Q: The target is the Na(+)/K(+)-exchanging ATPase from Ecdysozoa: MVPHYAVCIRDGEKMNLKVEELTLGDLIDVKLGDRLPADIRIIDSKNFKVDNSSLTGESEPQSRSREFTHENPLETKNIAFFSTHAVEGTAKGIVIKTGDSTVMGRIAGLASGLERGETPISREISHFSFI

The starting nanobody, numbered sequentially, is: QVQLVESGGGLVQAGGSLRLSCAASRRSRSLLTLAWFRQAPGKEREFVAKIQRIFDYTTYGDSVKGRFTISRDNAEYLVYLQMDSLKPEDTAVYYCAAVRGLITRNRASSYDYWGQGTQVTVSS

Predicted structure:
């Protein structure tokens, strides 16, 4: 298995961490060519666009930025998702969900029958998009 | 194998209400967007409403917004369309549709799985 790494900023220092080592609240840098390592709230960006086809099946690039613009997490500019791809620009984001707790992790759980009765992730993601 | 079965259609007077149901088979657990479309005679299929799982976000076609409500029951894999304030122009075959992704578009071509449809007739 090829390791997936993320550029993380801790105590003002950039470091490469394995995706499994990311924690809630970590600040990460993402750029053109990166696969997003976690669900993130974007706090800064330069012409940042993502391909959400891993979630939606639709590959048209979507602009992302720090602004909360929509109640639907798939459409608000300030949320980007684990396993989607950066296709333009750069961004900084705060990790809000990792691994099995990401939207993609929750989708995998539905297919396997592992996740039952959880609070809708939309409420959780929407909460983070406000802050 | 994915199976979608609609029910609840029928004849109703203008101003009345109907509730449509779409039952999805157990193998449909991975379908993430479920929708209702309708087709009146001589017309193309029209988007009515959708619900995206995970987020439970709902979207409505302009012609039904404020009158129709889509909802789901996760425990039984049921999707409902509550239709209030019905008009003769709502007369159509209503189809349940689904797709595996969390799609944002409302086009029939984005949906892979379809039920056989249920007739709704709204009389004057």
């Amino acid at each position: 298995m090829v390791p997936h790494y993320a550029v993380c900023i801790r105590d003002g220092e950039k470091m490469n961490l394995k995706v499994e080592e990311l924690t809630l609240g970590d600040l990460i840098d993402v750029k053109l060519g990166d696969r997003l390592p976690a669900d993130i709230r974007i706090i800064d960006s330069k012409n940042f666009k993502v391909d959400n086809s891993s979630l939606t099946g639709e590959s048209e690039p979507q602009s992302r930025s720090r602004e909360f613009t929509h109640e639907n997490p798939l459409e608000t500019k300030n949320i980007a998702f684990f396993s989607t791809h950066a296709v333009e620009g750069t961004a900084k984001g705060i990790v809000i969900k990792t691994g099995d707790s990401t939207v993609m992790g929750r989708i995998a759980g539905l297919a396997s029958g592992l996740e039952r009765g959880e609070t809708p992730i939309s409420r959780e993601i929407s909460h983070f998009s406000f802050i | 194998q994915v199976q979608l079965v609609e029910s609840g259609g029928g004849l109703v007077q203008a101003g009345g209400s109907l509730r449509l149901s779409c039952a999805a088979s157990r193998r449909s657990r991975s379908l993430l967007t479920l929708a209702w479309f309708r087709q009146a005679p001589g017309k193309e299929r029209e988007f009515v409403a959708k619900i995206q799982r995970i987020f439970d976000y709902t979207t409505y076609g302009d012609s039904v917004k404020g009158r129709f409500t889509i909802s789901r029951d996760n425990a039984e894999y049921l999707v409902y369309l509550q239709m209030d304030s019905l008009k003769p122009e709502d007369t159509a075959v209503y189809y349940c549709a689904a797709v595996r992704g969390l799609i944002t578009r409302n086009r029939a071509s984005s949906y892979d799985y379809w039920g056989q449809g249920t007739q709704v007739t709204v009389s004057s």

A: All structures and binding outcomes here are computed predictions rather than laboratory measurements.

Q: In the first trial, what's swapping the binder's Arg105 to Met likely to do to binding?

A: Likely nothing, so the parent sequence, the best so far, stays. This CDR3 residue loses its salt bridge to target Glu60 but still touches Glu58 and gains a backbone hydrogen bond there, which may compensate.

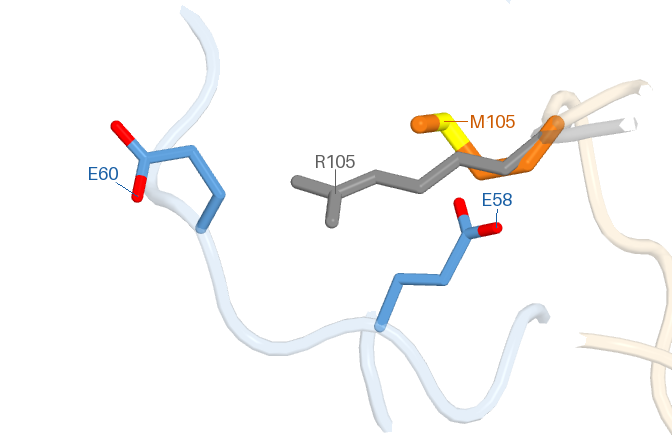
Arg105 to Met beside target Glu58 and Glu60, with the old side chain gray, the new orange and target residues blue. These views use one predicted model apiece and draw its polar contacts as dashes; the description keeps to bonds found in a majority of the models.

Q: Do Tyr57 to Met and Ser110 to Thr leave binding intact?

A: No, they impair predicted binding. In CDR2, Tyr57 lies against target His70, Glu71 and Asn72, whereas Met reaches Asn72 and Ser122. Binder Gln52 also loses its hydrogen bond to Asn72. Position 110 in CDR3 only grazes the target either way, so the missing ring is the likelier cause.

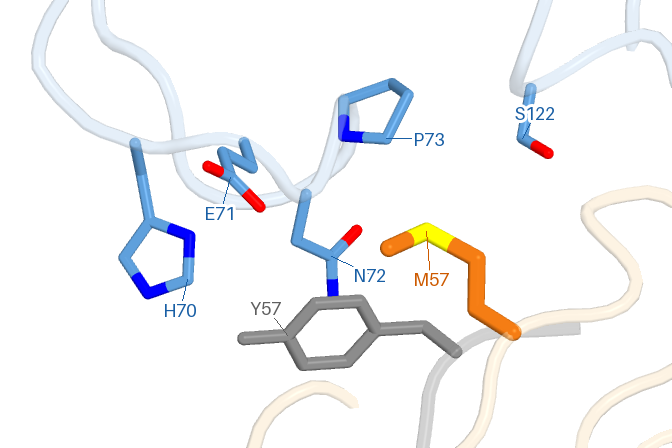
Tyr57 to Met near target His70, Glu71, Asn72 and Ser122.

Q: Say what Thr104 to Asp with Ser110 to Gly does to the interaction.

A: The pair loosens the modelled interaction. Thr104 in CDR3 rests on target Leu74 and Glu75. Asp hydrogen-bonds to Asn72 but leaves Leu74 and brings its negative charge near Glu75, probably causing repulsion. Binder Gly110 makes no lasting contact, and Tyr57 slips off target His70.

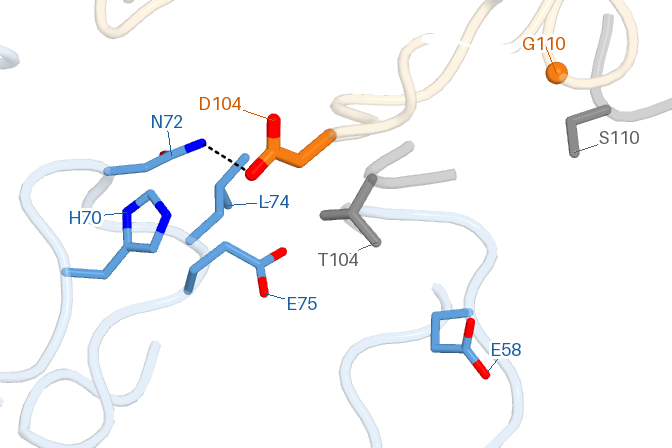
Thr104 to Asp and Ser110 to Gly with target Glu58, Asn72, Leu74 and Glu75.

Q: What is the expected outcome of Gln52 to Glu with Leu102 to Lys?

A: Probably greatly diminished binding. The binder shifts, and position 52 in CDR2 loses its hydrogen bond to target Asn72. Leu102 in CDR3 touches target Leu74 and bonds backbone to backbone with Leu55, while Lys meets Thr56 instead. Either new charge could be responsible.

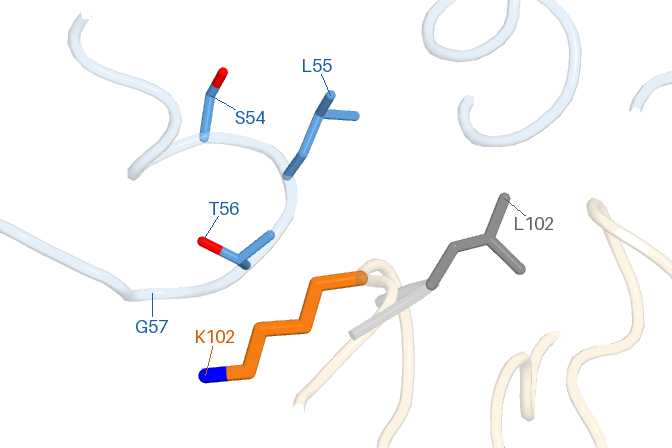
Leu102 to Lys near target Leu55 and Thr56, with the old binder overlaid on the new pose.

Q: Is the effect of Leu102 to Phe with Thr104 to Ile on affinity positive, negative or null?

A: Null, by prediction, so neither is kept. Phe preserves the backbone bond and nestles among target Leu55, Leu74, Val103 and Ile107, suitably greasy neighbors. Ile104 trades target Leu74 for Thr56. The binder also moves and its Tyr57 leaves target His70, perhaps offsetting the extra packing.

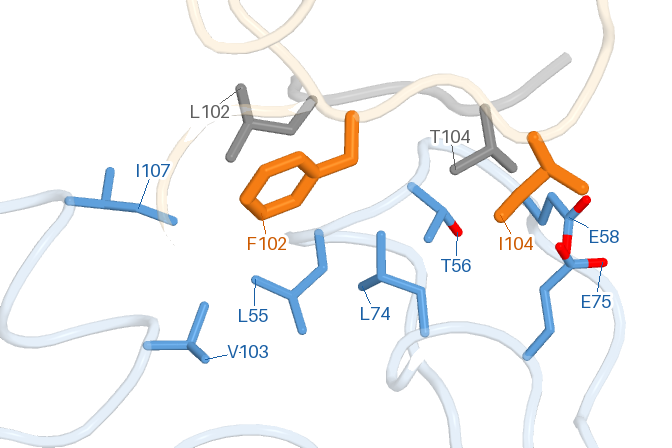
Leu102 to Phe and Thr104 to Ile among target Leu55, Thr56, Leu74, Glu75 and Ile107.

Q: What's Leu102 to Ile alone likely to do?

A: Likely diminish binding sharply. No reliable bound arrangement emerges, so the new contacts are unknown. Ile branches closer to the backbone than Leu, which might disturb the bond to target Leu55.

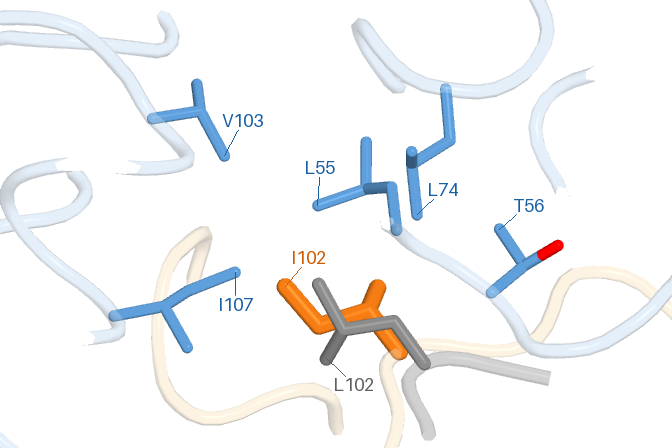
Leu102 to Ile with target Leu55, Leu74 and Ile107.

Q: Do Tyr57 to Gly and Leu102 to Ile leave binding intact?

A: No, predicted binding suffers badly. Ile102 touches target Leu74 and Ile107 without the Leu55 bond, and Gly57 merely brushes target Asn72. The repositioned binder gains a salt bridge from Lys50 to target Glu75 and contacts from Thr59 to target His70 and Asn72, apparently too little to compensate.

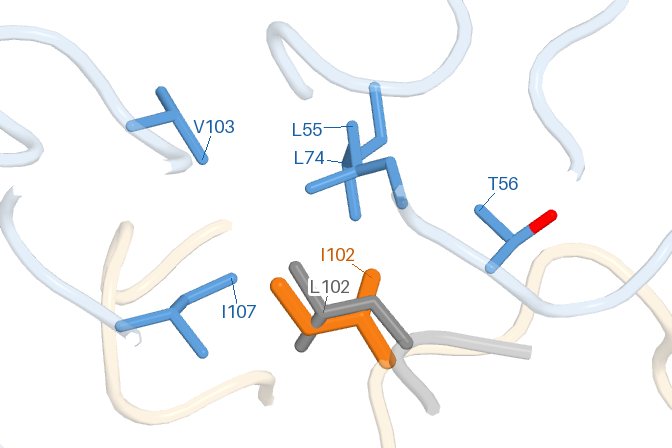
Leu102 to Ile beside target Leu55, Leu74, Val103 and Ile107.

Q: Say what Phe55 to Met does to the interaction.

A: Nothing notable; the modelled interaction holds, and the parent sequence stays. This CDR2 residue lets go of target Phe81 and Ile121 but retains Pro73, Leu74, Val103 and Ser122, suggesting that a nonpolar chain can replace the ring. Binder Thr104 adds a backbone hydrogen bond to target Glu58.

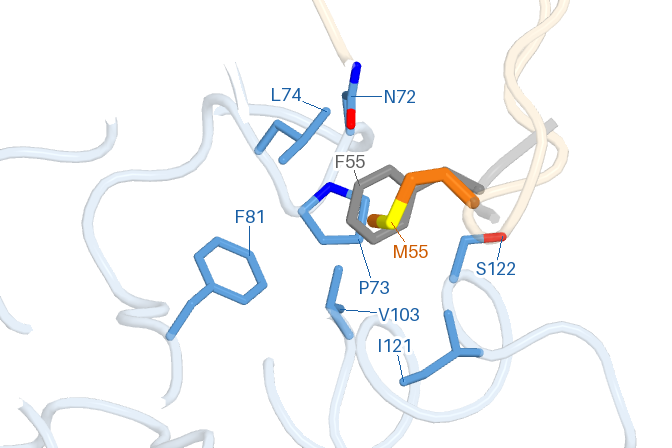
Phe55 to Met among target Pro73, Leu74, Phe81 and Ser122.

Q: What is the expected outcome of Leu102 to Gln with Thr104 to Ser?

A: Probably much weaker binding, with no dependable placement to inspect. Both original residues touch target Leu74, which more polar replacements may suit poorly.

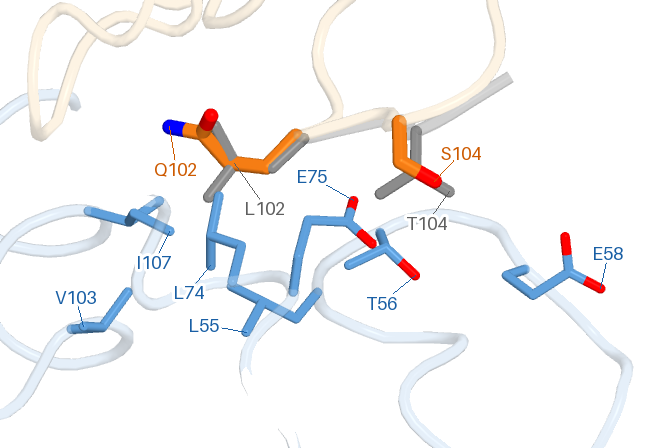
Leu102 to Gln and Thr104 to Ser with target Leu55, Leu74 and Glu75.

Q: Is the effect of Ser30 to Pro with Ile54 to Leu positive, negative or null?

A: Null for predicted affinity, and neither carries forward. In CDR1, Pro30 keeps target Ala111 and adds Leu110. In CDR2, Leu54 stays against target Arg106, Ile107 and Leu110, exchanging packing on Ile121 for a backbone hydrogen bond. Similar nonpolar bulk seems to serve equally well.

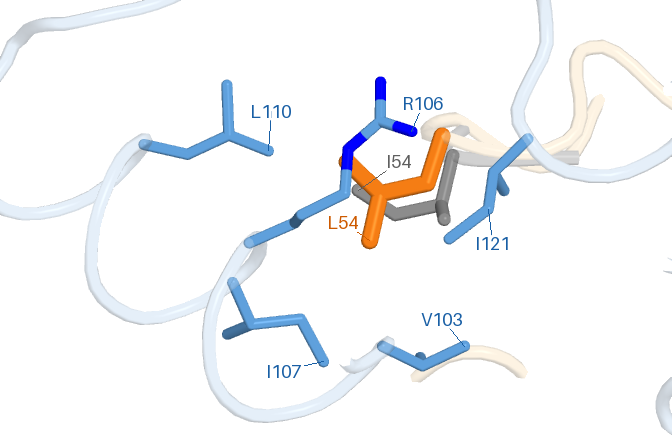
Ile54 to Leu against target Arg106, Ile107, Leu110 and Ile121.

Q: What are Phe55 to Asn and Ile103 to Tyr likely to do?

A: Likely diminish binding greatly. The binder shifts, and polar Asn55 abandons the hydrophobic patch around target Pro73 and Leu74 to hydrogen-bond with Asn72. In CDR3, Ile103 rests on target Glu58, while Tyr only skims it and Thr56. Both losses may matter.

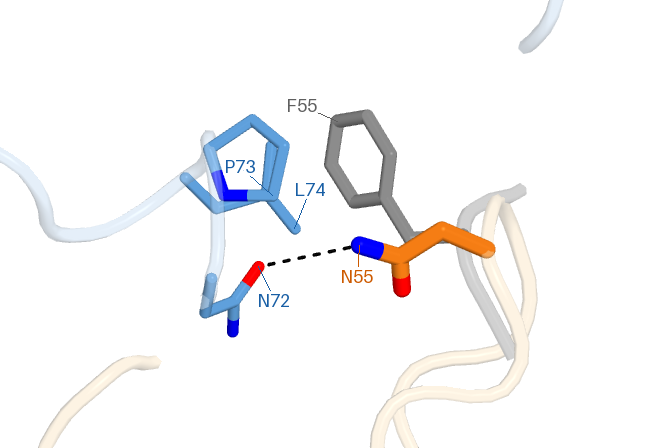
Phe55 to Asn near target Asn72, Pro73 and Leu74, with the old binder overlaid on the new pose.

Q: Does Ile103 to Lys leave binding intact?

A: Yes, and predicted binding improves, so Lys103 joins the parent sequence. It keeps the contact with target Glu58, leans on Thr56 and hydrogen-bonds to that residue's backbone. Binder Thr104 and Arg105 gain backbone hydrogen bonds to Glu58. A positive charge plausibly suits this acidic stretch.

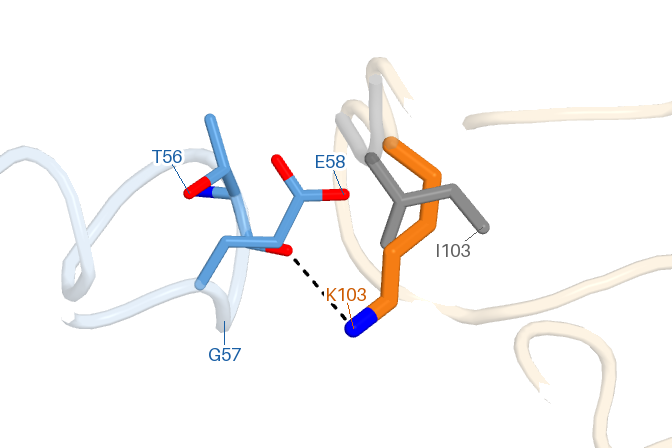
Ile103 to Lys beside target Thr56, Gly57 and Glu58.

Q: Say what Lys103 to Ile with Ala108 to Pro does.

A: It loosens the computed interaction. Ile loses the hydrogen bond to target Thr56 and scarcely reaches Glu58, although binder Arg105 gains a salt bridge there. Position 108 in CDR3 has no stable contact either way, so undoing the lysine may be explanation enough.

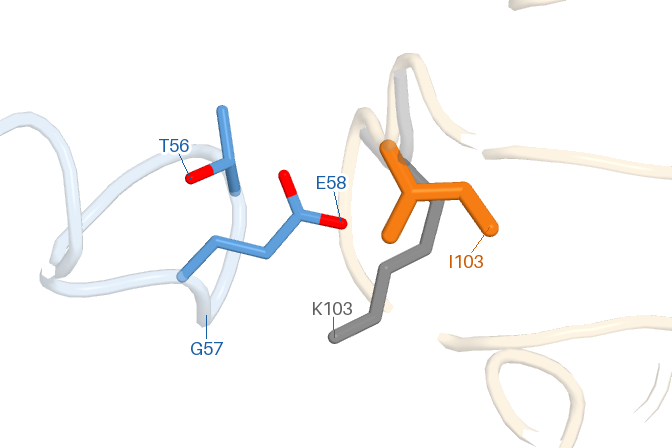
Lys103 to Ile beside target Thr56, Gly57 and Glu58.

Q: What is the expected outcome of Asp56 to Gly with Asn106 to Thr?

A: Probably far weaker binding, which their own contacts don't explain. Asp56 in CDR2 only grazes target Pro120, and neither Gly56 nor either residue at CDR3 position 106 holds a contact. Elsewhere, binder Thr104 and Arg105 lose their backbone bonds to target Glu58, while binder Arg53 and Arg72 form salt bridges with target Glu118.

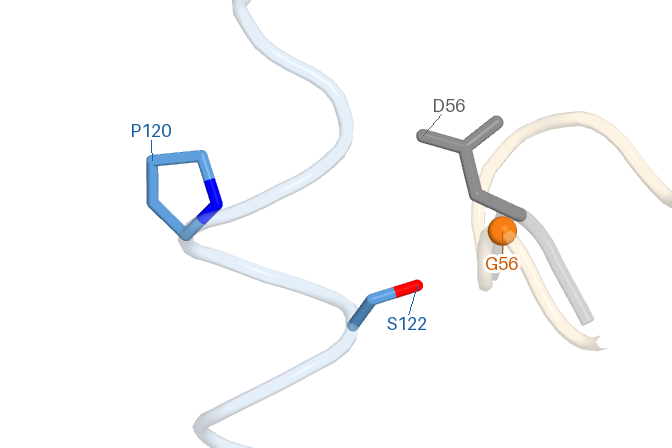
Asp56 to Gly near target Pro120 and Ser122.

Q: Is the effect of Ser30 to Thr with Gly101 to Leu positive, negative or null?

A: Positive for predicted affinity, and both enter the parent sequence. Ser30 has no steady contact by this stage, whereas Thr meets target Ala111. Gly101 in CDR3 hardly reaches target Leu55 and Thr56, whereas Leu settles on Thr56. Added bulk may fill gaps, but the binder also moves, and neither swap can take sole credit.

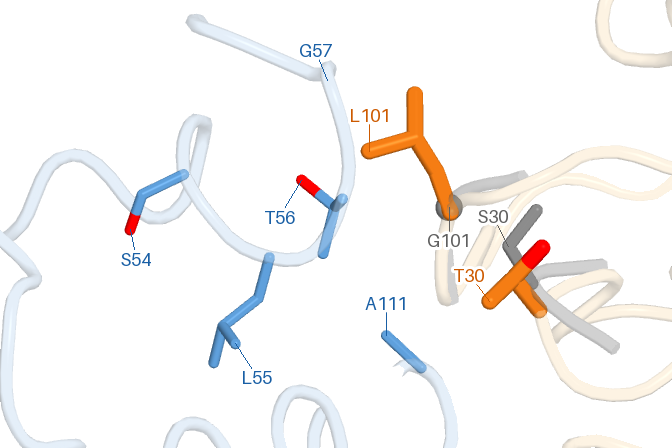
Gly101 to Leu and Ser30 to Thr with target Leu55, Thr56 and Ala111.

Q: What are Ile54 to Ser and Tyr57 to Asn likely to do?

A: Likely weaken binding severely. Position 54 stops packing against target Arg106 and Ile107, and position 57 leaves target His70 and Glu71. The binder shifts, and its Lys103 loses the bond to target Thr56. New hydrogen bonds to Arg106 and Asn72 seem a poor exchange for the larger side chains.

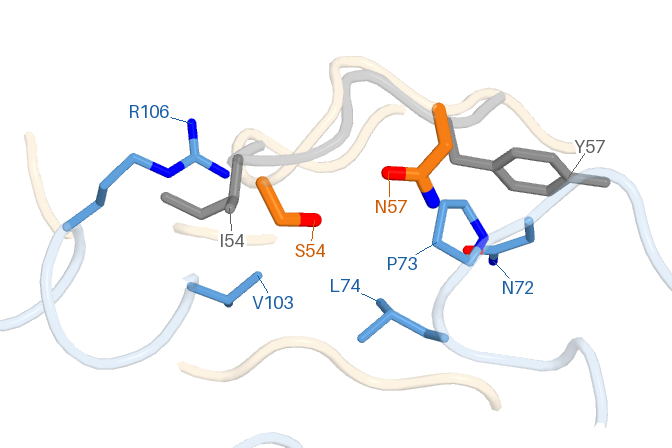
Ile54 to Ser and Tyr57 to Asn near target Asn72, Val103 and Arg106, with the old binder overlaid on the new pose.

Q: Do Phe55 to Val and Leu101 to His leave binding intact?

A: Yes, they improve predicted binding, and both are kept. His101 extends beyond target Thr56 to Leu55 and Gly57. Val55 retains target Pro73 and Leu74 but gives up Phe81, Val103 and Ile125, and binder Lys103 loses its bond to Thr56. The histidine ring's broader contact may help, though this trial cannot separate the swaps.

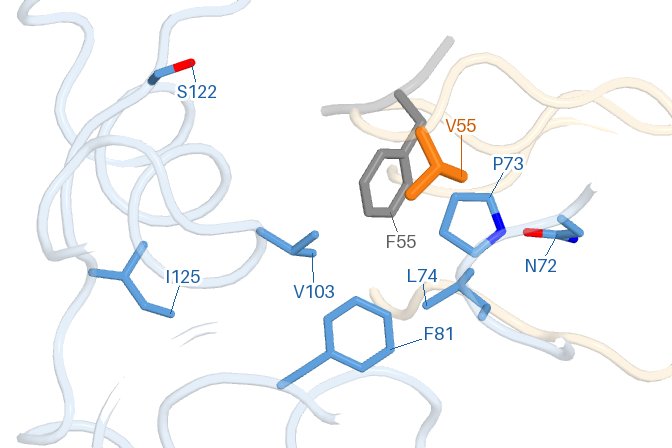
Phe55 to Val among target Pro73, Leu74, Phe81, Val103 and Ile125.

Q: Which design is best overall?

A: The one carrying Thr30, Val55, His101 and Lys103, with a confidently modelled interface and far better predicted binding than the start: QVQLVESGGGLVQAGGSLRLSCAASRRSRTLLTLAWFRQAPGKEREFVAKIQRIVDYTTYGDSVKGRFTISRDNAEYLVYLQMDSLKPEDTAVYYCAAVRHLKTRNRASSYDYWGQGTQVTVSS

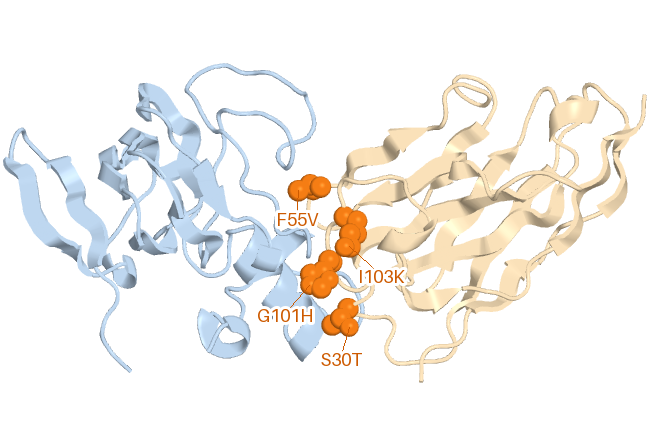
The final complex, with the target pale blue, the binder pale orange and side chains that differ from the start as orange spheres.

Q: What does this target want from a binder?

A: In CDR3, the predictions favor Leu102, with Phe tolerated in one pairing, bonded to the backbone of target Leu55. Beside it they favor His101 and Lys103 along target Leu55 to Glu58, and an uncharged residue at 104 near target Glu75.

In CDR2, they favor Ile or Leu at 54 against the target helix around Ile107, a nonpolar residue at 55 on target Pro73 and Leu74, and Gln52 and Tyr57 at target Asn72. In CDR1, Arg29 and Thr30 add contacts around target Leu110 and Ala111.

They argue directly against Ile102. On the evidence of paired swaps only, they also disfavor polar residues at 54, 55 or 102, acids at 52 or 104, losing the ring at 57, and combining Gly56 with Thr106.